Substitutions in a minibinder against Vibrio phage baseplate assembly protein V

This site on Vibrio phage baseplate assembly protein V asks a binder to cover two largely nonpolar surfaces, an aliphatic helix face and a set of strands bearing aromatic side chains, while accommodating the charged residues around them. The binder is a 73-residue miniprotein with two helices.

Target sequence: MSEDPWYLIHRLSQRVANLIRGGHVSAVQHNPPRVKVAYDVDEAGEPVTTTWLRYFEERAGHKRQSDPAKVGEQCMIFSPSGDLRNGWVLLGMNTDDNPPASVDPNKHVCVYDDNTRVEYDRAEHHLTITIAGGDATLNANTFYINADVRHKGDYNQTGNLTTSGKIAALKDIVSAAHIQDMTGSMAAMRTQYNGHRHDGGPLPDTPMS

Starting binder: SRKEKRKRKVKASAKLMKDHAQYGQDLLNEAQAKLAKIGSDKAKVKLIIEYEAEIFSSAEEPFQQIVDVMNSS

Here is the predicted structure of the unmutated complex.
């Protein structure tokens, strides 16, 4: 094999061009997480794609993440050897087809494909979380709330409720046990009524039940 | 905030990659200009190998710094 300078400089030029390339995700694999990237178009008009490449998450140390790539997502390939087979992919470039969740400079916004949204407005100091048609679950040993709470909807609590303030209800308060004030229970009040007399006279004609 | 610090590190890493690719292109252009003045194929091959070594050995440290930044706090 001869070492033709024209061939060598051409190969070097291709490797330099491959140091950093733009493209878009053409295929996604989830286990292990990989992408193929379409980065060029051949003479027949067909996409030129990479092999399966790793892509960066935000973190891969003390905090680990899974934020799967989507076909069509704009990305960059970094190939320090100039060999695209060994490239790594940086995802998440916004395009006209995949625009940013918000252009308001005062807001941080995450929007998911189902329209679930998390938004912090630092001008108004307002956090909004909207789950589109689903549920939210919080699992912790203790949940501290140091704020006034405004609740709409049913409240189903297991365990004790202790309050330093008043309880006001527009509907019934029902207990399968005693209801007590500082003097006694409602049951004790019925017993006391049912057993009282007026100067040795008769018991009440109609007892409390 | 910690999230804003990470965003700045990501932007700095992207710029570092772009700047290094430009450095590689600049070295390639320099090599091609020198090749025009060399008559011997053997001397041309030697020059190309020297530039190839510089371009890709000089990329190793910046790339590792980018990976380290992307994997750090």
């Amino acid at each position: 094999m001869s070492e033709d300078p024209w061939y060598l400089i051409h190969r070097l030029s291709q490797r330099v061009a491959n140091l950093i390339r733009g493209g878009h995700v053409s295929a996604v694999q989830h286990n292990p997480p990989r992408v193929k990237v379409a980065y060029d178009v051949d003479e027949a008009g067909e996409p030129v794609t990479t092999t399966w490449l790793r892509y960066f998450e935000e973190r891969a140390g003390h905090k680990r993440q899974s934020d799967p790539a989507k076909v069509g997502e704009q990305c960059m390939i970094f190939s320090p050897s100039g060999d695209l087979r060994n490239g790594w992919v940086l995802l998440g470039m916004n395009t006209d087809d995949n625009p940013p969740a918000s252009v308001d400079p005062n807001k941080h916004v995450c929007v998911y494909d189902d329209n679930t949204r998390v938004e912090y407005d630092r001008a108004e100091h307002h956090l909004t979380i909207t789950i589109a048609g689903g549920d939210a679950t919080l699992n912790a040993n203790t949940f501290y709330i140091n704020a006034d709470v405004r609740h709409k909807g049913d409240y189903n609590q297991t365990g004790n409720l202790t309050t330093s303030g008043k309880i006001a209800a527009l509907k019934d308060i029902v207990s399968a046990a005693h209801i007590q004030d500082m003097t006694g229970s409602m049951a004790a009040m019925r017993t006391q009524y049912n057993g009282h007399r007026h100067d040795g006279g008769p018991l009440p004609d109609t007892p409390m039940s | 905030s910690r999230k804003e610090k990470r965003k700045r590190k990501v932007k700095a890493s992207a710029k570092l990659m772009k700047d290094h690719a430009q450095y590689g292109q600049d070295l390639l252009n320099e090599a091609q200009a020198k090749l025009a003045k060399i008559g011997s194929d053997k001397a041309k091959v030697k020059l190309i190998i020297e530039y190839e070594a510089e371009i890709f050995s000089s990329a190793e440290e910046p790339f590792q710094q980018i990976v380290d930044v992307m994997n750090s706090s």

All structures and binding effects described here are predicted rather than measured. Each step is made on, and compared with, the reference, which is the best design up to that point.

Step 1. As far as binding the target goes, combining V to M at position 45, E to W at position 52 and S to Y at position 73 is predicted to be detrimental. In the reference, binder V45 rests on target E3, P5 and L8, binder E52 forms a salt bridge with target R15, and binder S73 makes a backbone hydrogen bond to target R59. Tryptophan cannot keep the charge pair, which may contribute, but the variant has no reliable model. The start remains the reference.

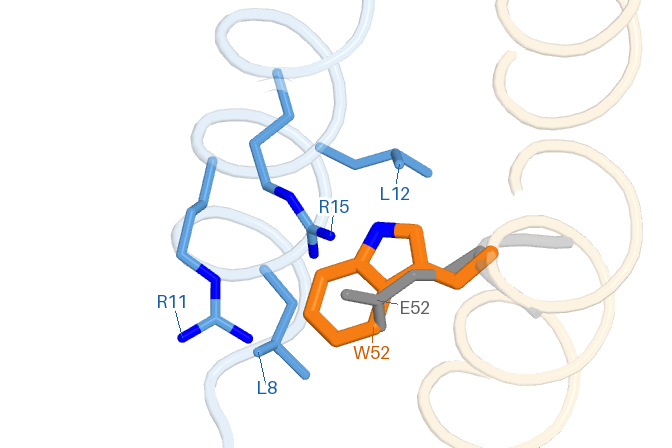
E to W at position 52, overlaid on the reference pose, with the old side chain gray, the new one orange and target L8, R11, L12 and R15 blue. Dashes in these pictures mark polar contacts in a single prediction; a bond that most other predictions lack is treated as absent in the text.

Step 2. Predicted consequence of Q to L at position 32: preserved binding. Either side chain on the binder's first helix lies against target I9, so a more hydrophobic partner brings no evident gain. Elsewhere, binder R6 and S73 lose contacts with target R59. The substitution is not kept.

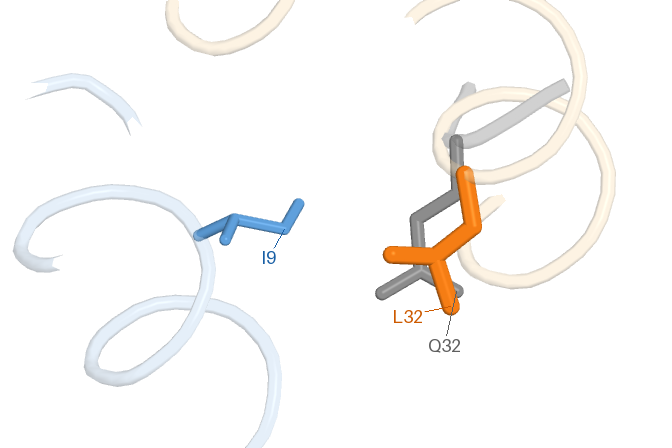
Q to L at position 32, beside target I9.

Step 3. After S to K at position 40, F to L at position 56 and M to F at position 70, the predicted affinity is lower. Binder S40 is a loop residue without a lasting contact, and binder M70 touches target F56. The binder's own F56, on the second helix, sits among target L12, R15, L19 and S81. Leucine may underfill that space, though the variant cannot be placed with confidence. The reference stands.

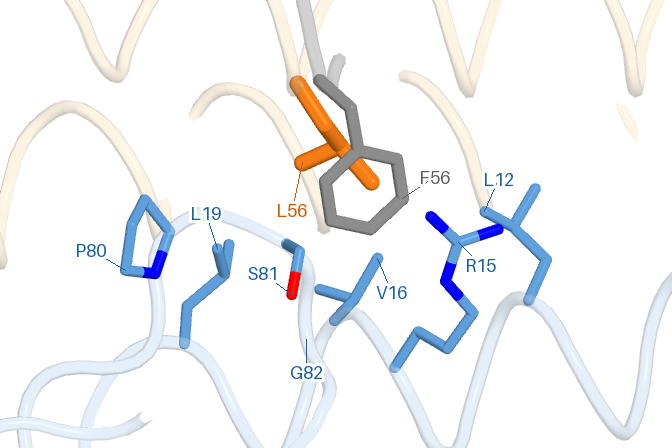
F to L at position 56, overlaid on the reference pose, with target L12, R15, V16, L19, P80, S81 and G82.

Step 4. For target binding, combining R to W at position 2, K to S at position 3 and F to L at position 56 is computed to be detrimental. Binder R2 and K3 have no stable target partners, and again no dependable complex emerges. Suspicion falls on the leucine shared with step 3, although neither step isolates it. Nothing is carried forward.

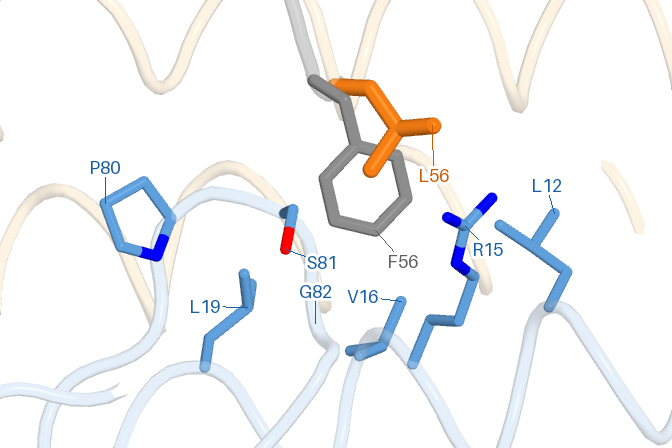
F to L at position 56, among target L12, R15, V16, L19, P80, S81 and G82.

Step 5. Expected consequence of L to S at position 28, I to S at position 55 and F to V at position 56: weakened binding. All three original side chains meet target L12, and binder L28 and I55 also cover target V16. Two small polar serines and a short valine probably leave this helix face poorly buried, but the variant's placement is uncertain. The reference is unchanged.

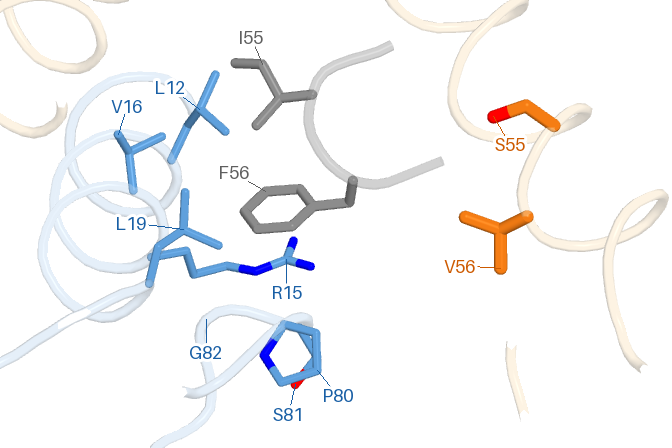
F to V at position 56 and I to S at position 55, overlaid on the reference pose, with target residues including L12, V16 and L19.

Step 6. After R to W at position 2, the modelled affinity is higher. Neither residue holds a steady contact with the target, and binder S73 loses its backbone hydrogen bond to target R59, so the contacts do not explain the gain. The result does suggest that tryptophan is not the liability in step 4. This variant becomes the reference.

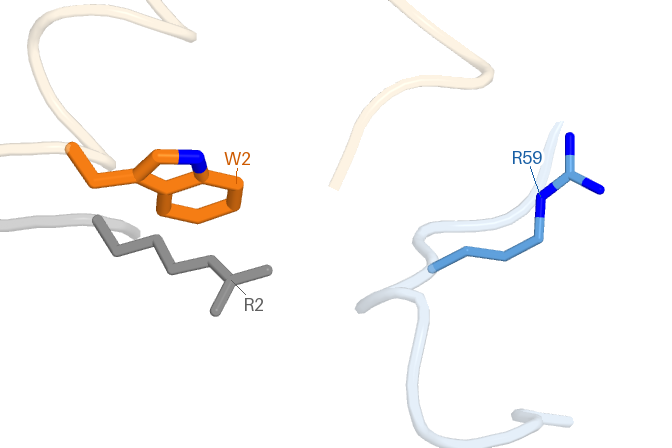
R to W at position 2, with target R59.

Step 7. As far as binding goes, combining H to N at position 20, I to F at position 66 and N to Q at position 71 is predicted to be beneficial. Binder residue 66 shifts from target F78 to target F56, and binder residue 71 trades a glancing contact with target R59 for packing against target W88. Binder position 20 stays unengaged, while binder Q25 gains contact with target V16. Better coverage of the target's aromatics may help, but the credit cannot be divided. All three are kept.

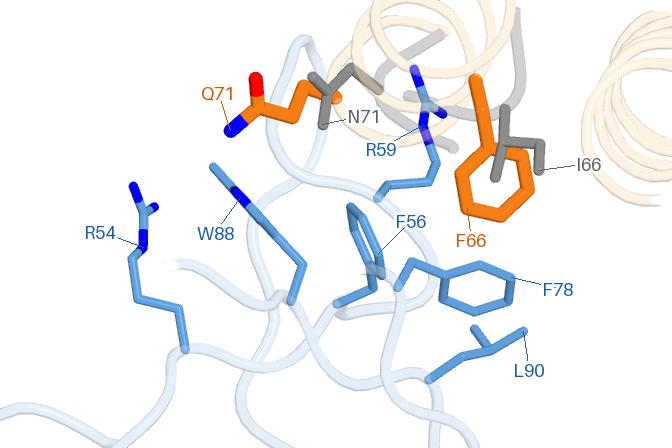
N to Q at position 71 and I to F at position 66, with target R54, F56, R59, F78, W88 and L90.

Step 8. Computed consequence of A to T at position 14, E to Q at position 60 and P to T at position 62: strengthened binding. None of the old residues engages the target steadily. Now binder T14 grazes target M76 and L90, and binder Q60 leans on target P80, although binder Q71 leaves target W88. Binder T62 has no lasting contact, but removing a proline may steady the second helix. All three enter the reference.

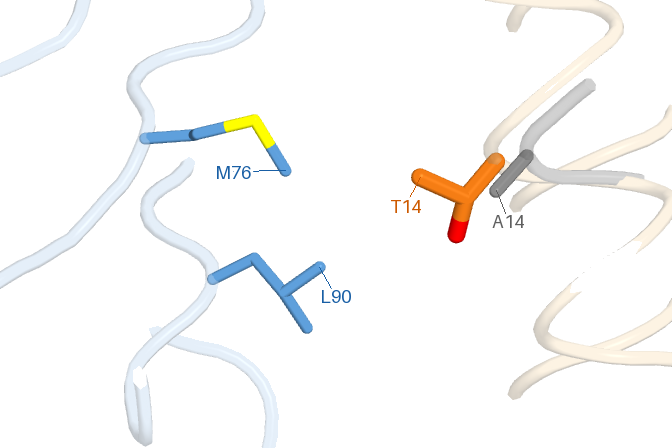
A to T at position 14, with target M76 and L90.

Step 9. After I to K at position 49 and F to I at position 66, the predicted affinity is higher. Binder K49 forms a salt bridge with target E3, where isoleucine has no partner. Binder position 66 touches target F56 and F78 with either side chain, so a ring seems unnecessary there. On the first helix, binder K9 pairs with target E58 and binder V10 and S13 settle against target L90, while binder K18 loosens from target I20 and M76. The new charge pairs plausibly contribute, and both substitutions are kept.

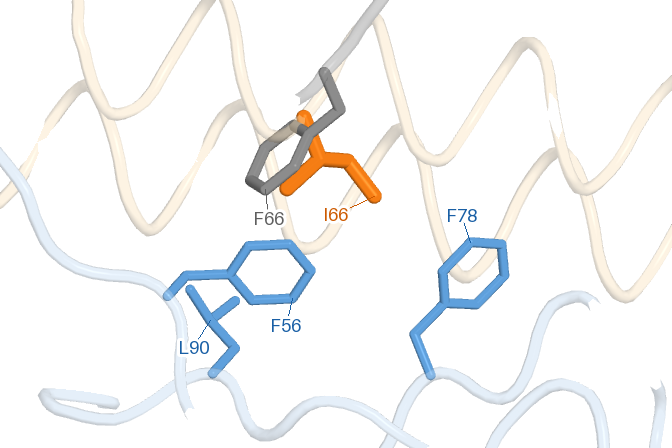
F to I at position 66, with target F56, F78 and L90.

Step 10. For target binding, combining T to L at position 14, D to N at position 41 and S to A at position 58 is modelled as neutral. Binder L14 turns light contacts with target M76, L90 and M93 into full packing, yet no net benefit follows. Binder residue 41 stays on target P5, and binder residue 58 remains unengaged. The reference is retained.

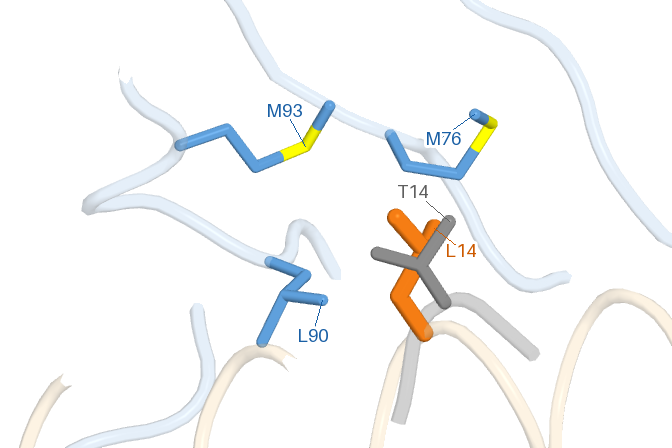
T to L at position 14, with target M76, L90 and M93.

Step 11. Predicted consequence of K to R at position 9 and A to I at position 21: greatly weakened binding. Arginine keeps the charge but loses lysine's salt bridge to target E58. Isoleucine meets target I20 as alanine does, and its bulk may push the first helix outward, since binder V10 and S13 come off target L90. Either substitution could be responsible, and neither is kept.

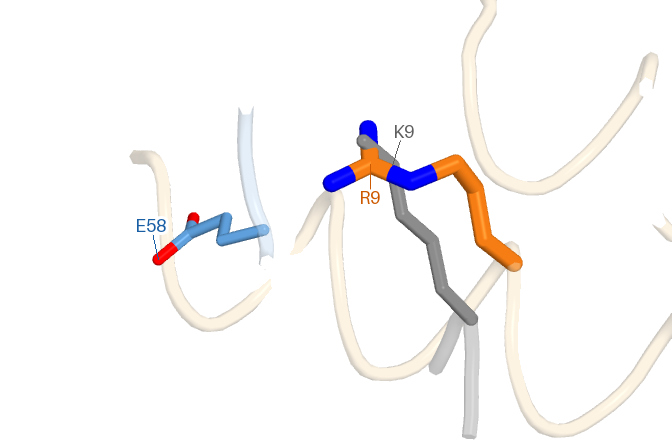
K to R at position 9, beside target E58.

Step 12. After K to L at position 18 and T to G at position 62, the expected affinity is much lower. Binder residue 18 only brushes the target in either form. Binder T62 packs against target F78 in the current reference, whereas glycine loses that contact and may loosen the helix. The salt bridge to target E58 also disappears, as does the packing of binder V10 and S13 on target L90. Both substitutions are dropped.

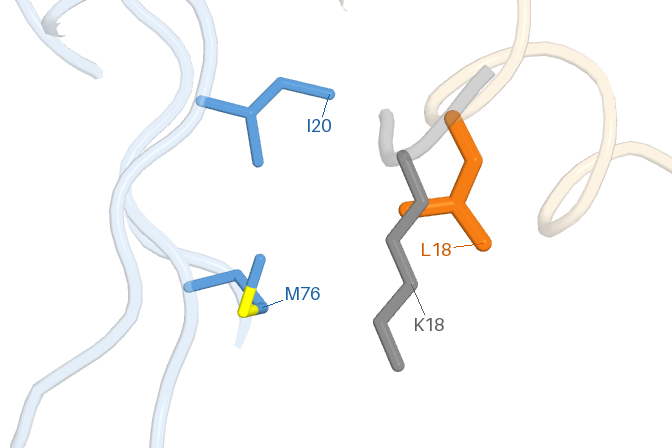
K to L at position 18, with target I20 and M76.

Step 13. As far as binding goes, pairing D to S at position 41 with M to F at position 70 is predicted to be neutral. Binder F70 keeps methionine's contact with target L90 and adds target F56 and E57, while binder S41 only skims target P5. The effects may be small or may cancel. The reference stands.

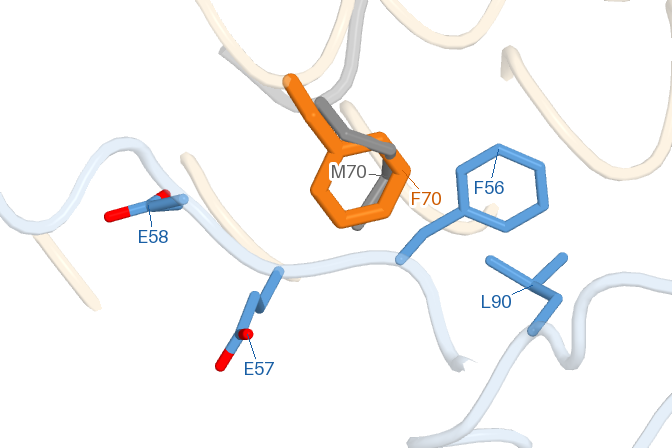
M to F at position 70, with target F56, E57, E58 and L90.

Step 14. Modelled consequence of D to E at position 41, F to Y at position 63 and I to V at position 66: preserved binding. Tyrosine keeps the ring contacts with target F56, F78, P80 and W88, and glutamate stays on target P5. The shorter valine holds target F56 but loses target F78, perhaps offset by a new salt bridge from binder R6 to target E58. None is adopted.

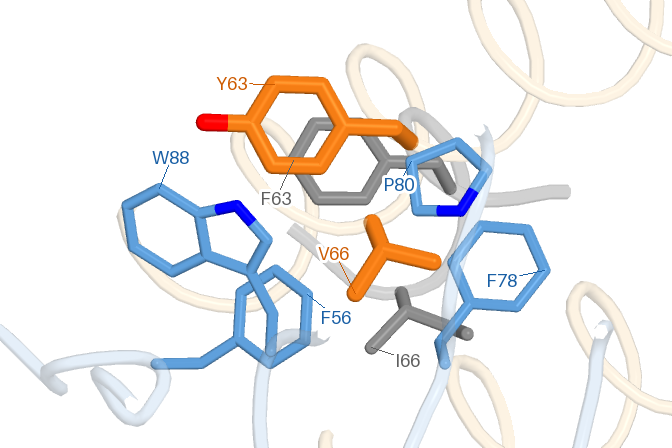
F to Y at position 63 and I to V at position 66, with target F56, F78, P80 and W88.

Step 15. After S to Q at position 1, the computed affinity is about the same. A faint contact with target H108 becomes a backbone hydrogen bond. At a chain end, mobility and competition from water probably make such a bond worth little. Serine stays.

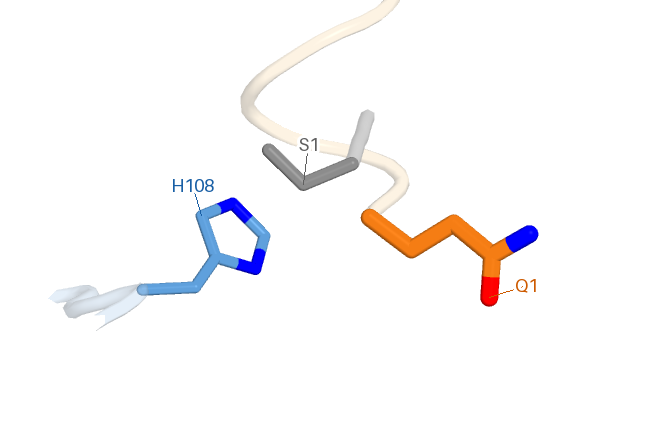
S to Q at position 1, beside target H108.

Step 16. For target binding, combining I to W at position 48, I to L at position 66 and V to D at position 67 is predicted to be strongly detrimental. In the reference, binder I48 fits against target P5, L8 and I9, and binder I66 and V67 both cover target F56. Tryptophan may crowd the first patch and aspartate may bury a charge in the second, but there is no trustworthy model to check this against. The reference is unchanged.

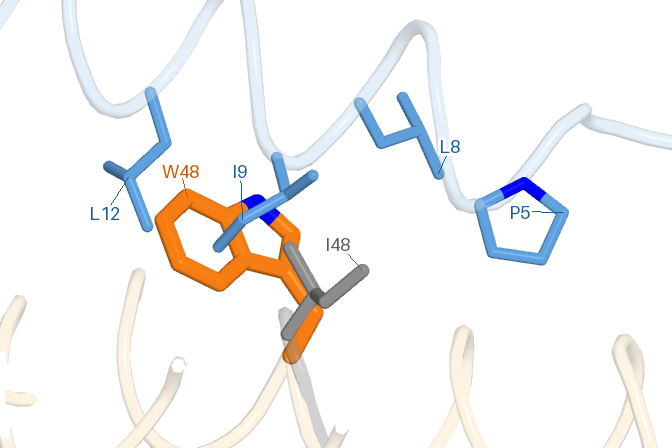
I to W at position 48, overlaid on the reference pose, with target P5, L8, I9 and L12.

Step 17. Expected consequence of L to G at position 28: greatly weakened binding. Leucine spans target L12, S13 and V16, and glycine holds none of them. Binder K9 also loses its salt bridge, and binder M17 leaves target F56 and M76. New contacts, including a salt bridge from binder E4 to target R122, do not compensate. Lost nonpolar burial is the likely cause, consistent with the serine in step 5, and glycine may also weaken the helix. Leucine stays.

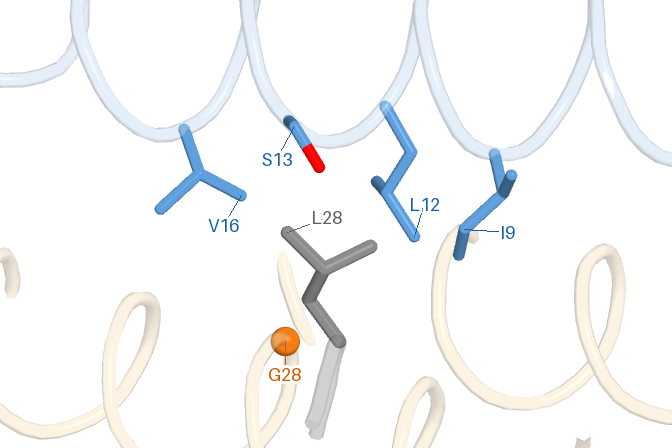
L to G at position 28, with target I9, L12, S13 and V16.

Step 18. After D to E at position 41, the predicted affinity is essentially unchanged. Glutamate still rests on target P5 but brings its charge near target D4, while binder L28 gains contact with target I9. Any repulsion appears small or offset. The substitution is not kept.

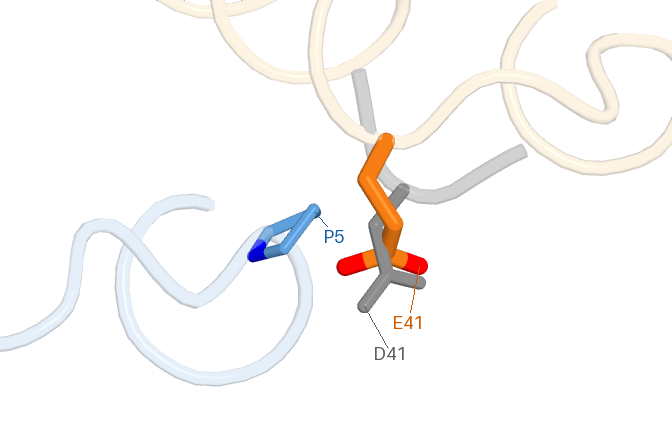
D to E at position 41, beside target P5.

The best design is the one from step 9, predicted to bind far better than the start. It carries W2, T14, N20, K49, Q60, T62 and Q71, with position 66 back at isoleucine.

Final binder: SWKEKRKRKVKASTKLMKDNAQYGQDLLNEAQAKLAKIGSDKAKVKLIKEYEAEIFSSAQETFQQIVDVMQSS

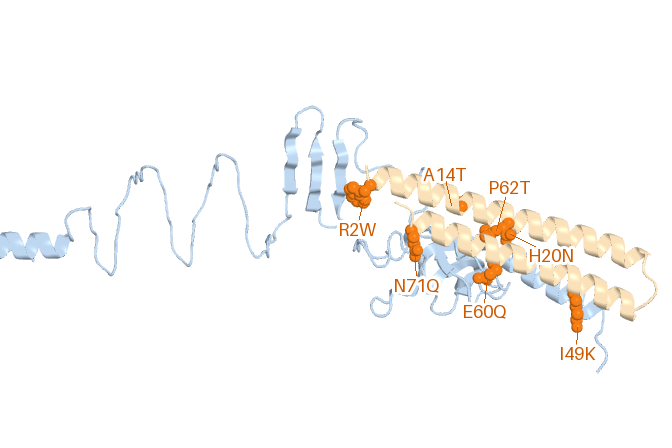
The final complex, with the target pale blue, the binder pale orange and side chains that differ from the start as orange spheres.

Along the target helix, the predictions favor aliphatic side chains at binder positions 28, 45, 48 and 55, with phenylalanine at 56. Only binder L28 is tested alone, so the others rest on contacts and combined substitutions. Over the target's strands and neighboring loops, the favored design places binder M17, an aromatic ring at 63 and nonpolar residues at 66, 67 and 70. Complementary charges border this core, with binder K9, K49 and E52 meeting target E58, E3 and R15, respectively. Binder W2 is favored for no visible reason, and binder T62 is preferred to proline or glycine, though only in combined substitutions.

Binder positions 1, 14, 32, 41 and 70 tolerate some change, and extra contacts there bring no clear predicted gain. The predictions disfavor glycine at helical contact positions and smaller side chains in the nonpolar core. With less certainty about the individual causes, they also argue against added bulk at binder positions 21 and 48, a negative charge at 67, and substitutions that break the bordering salt bridges.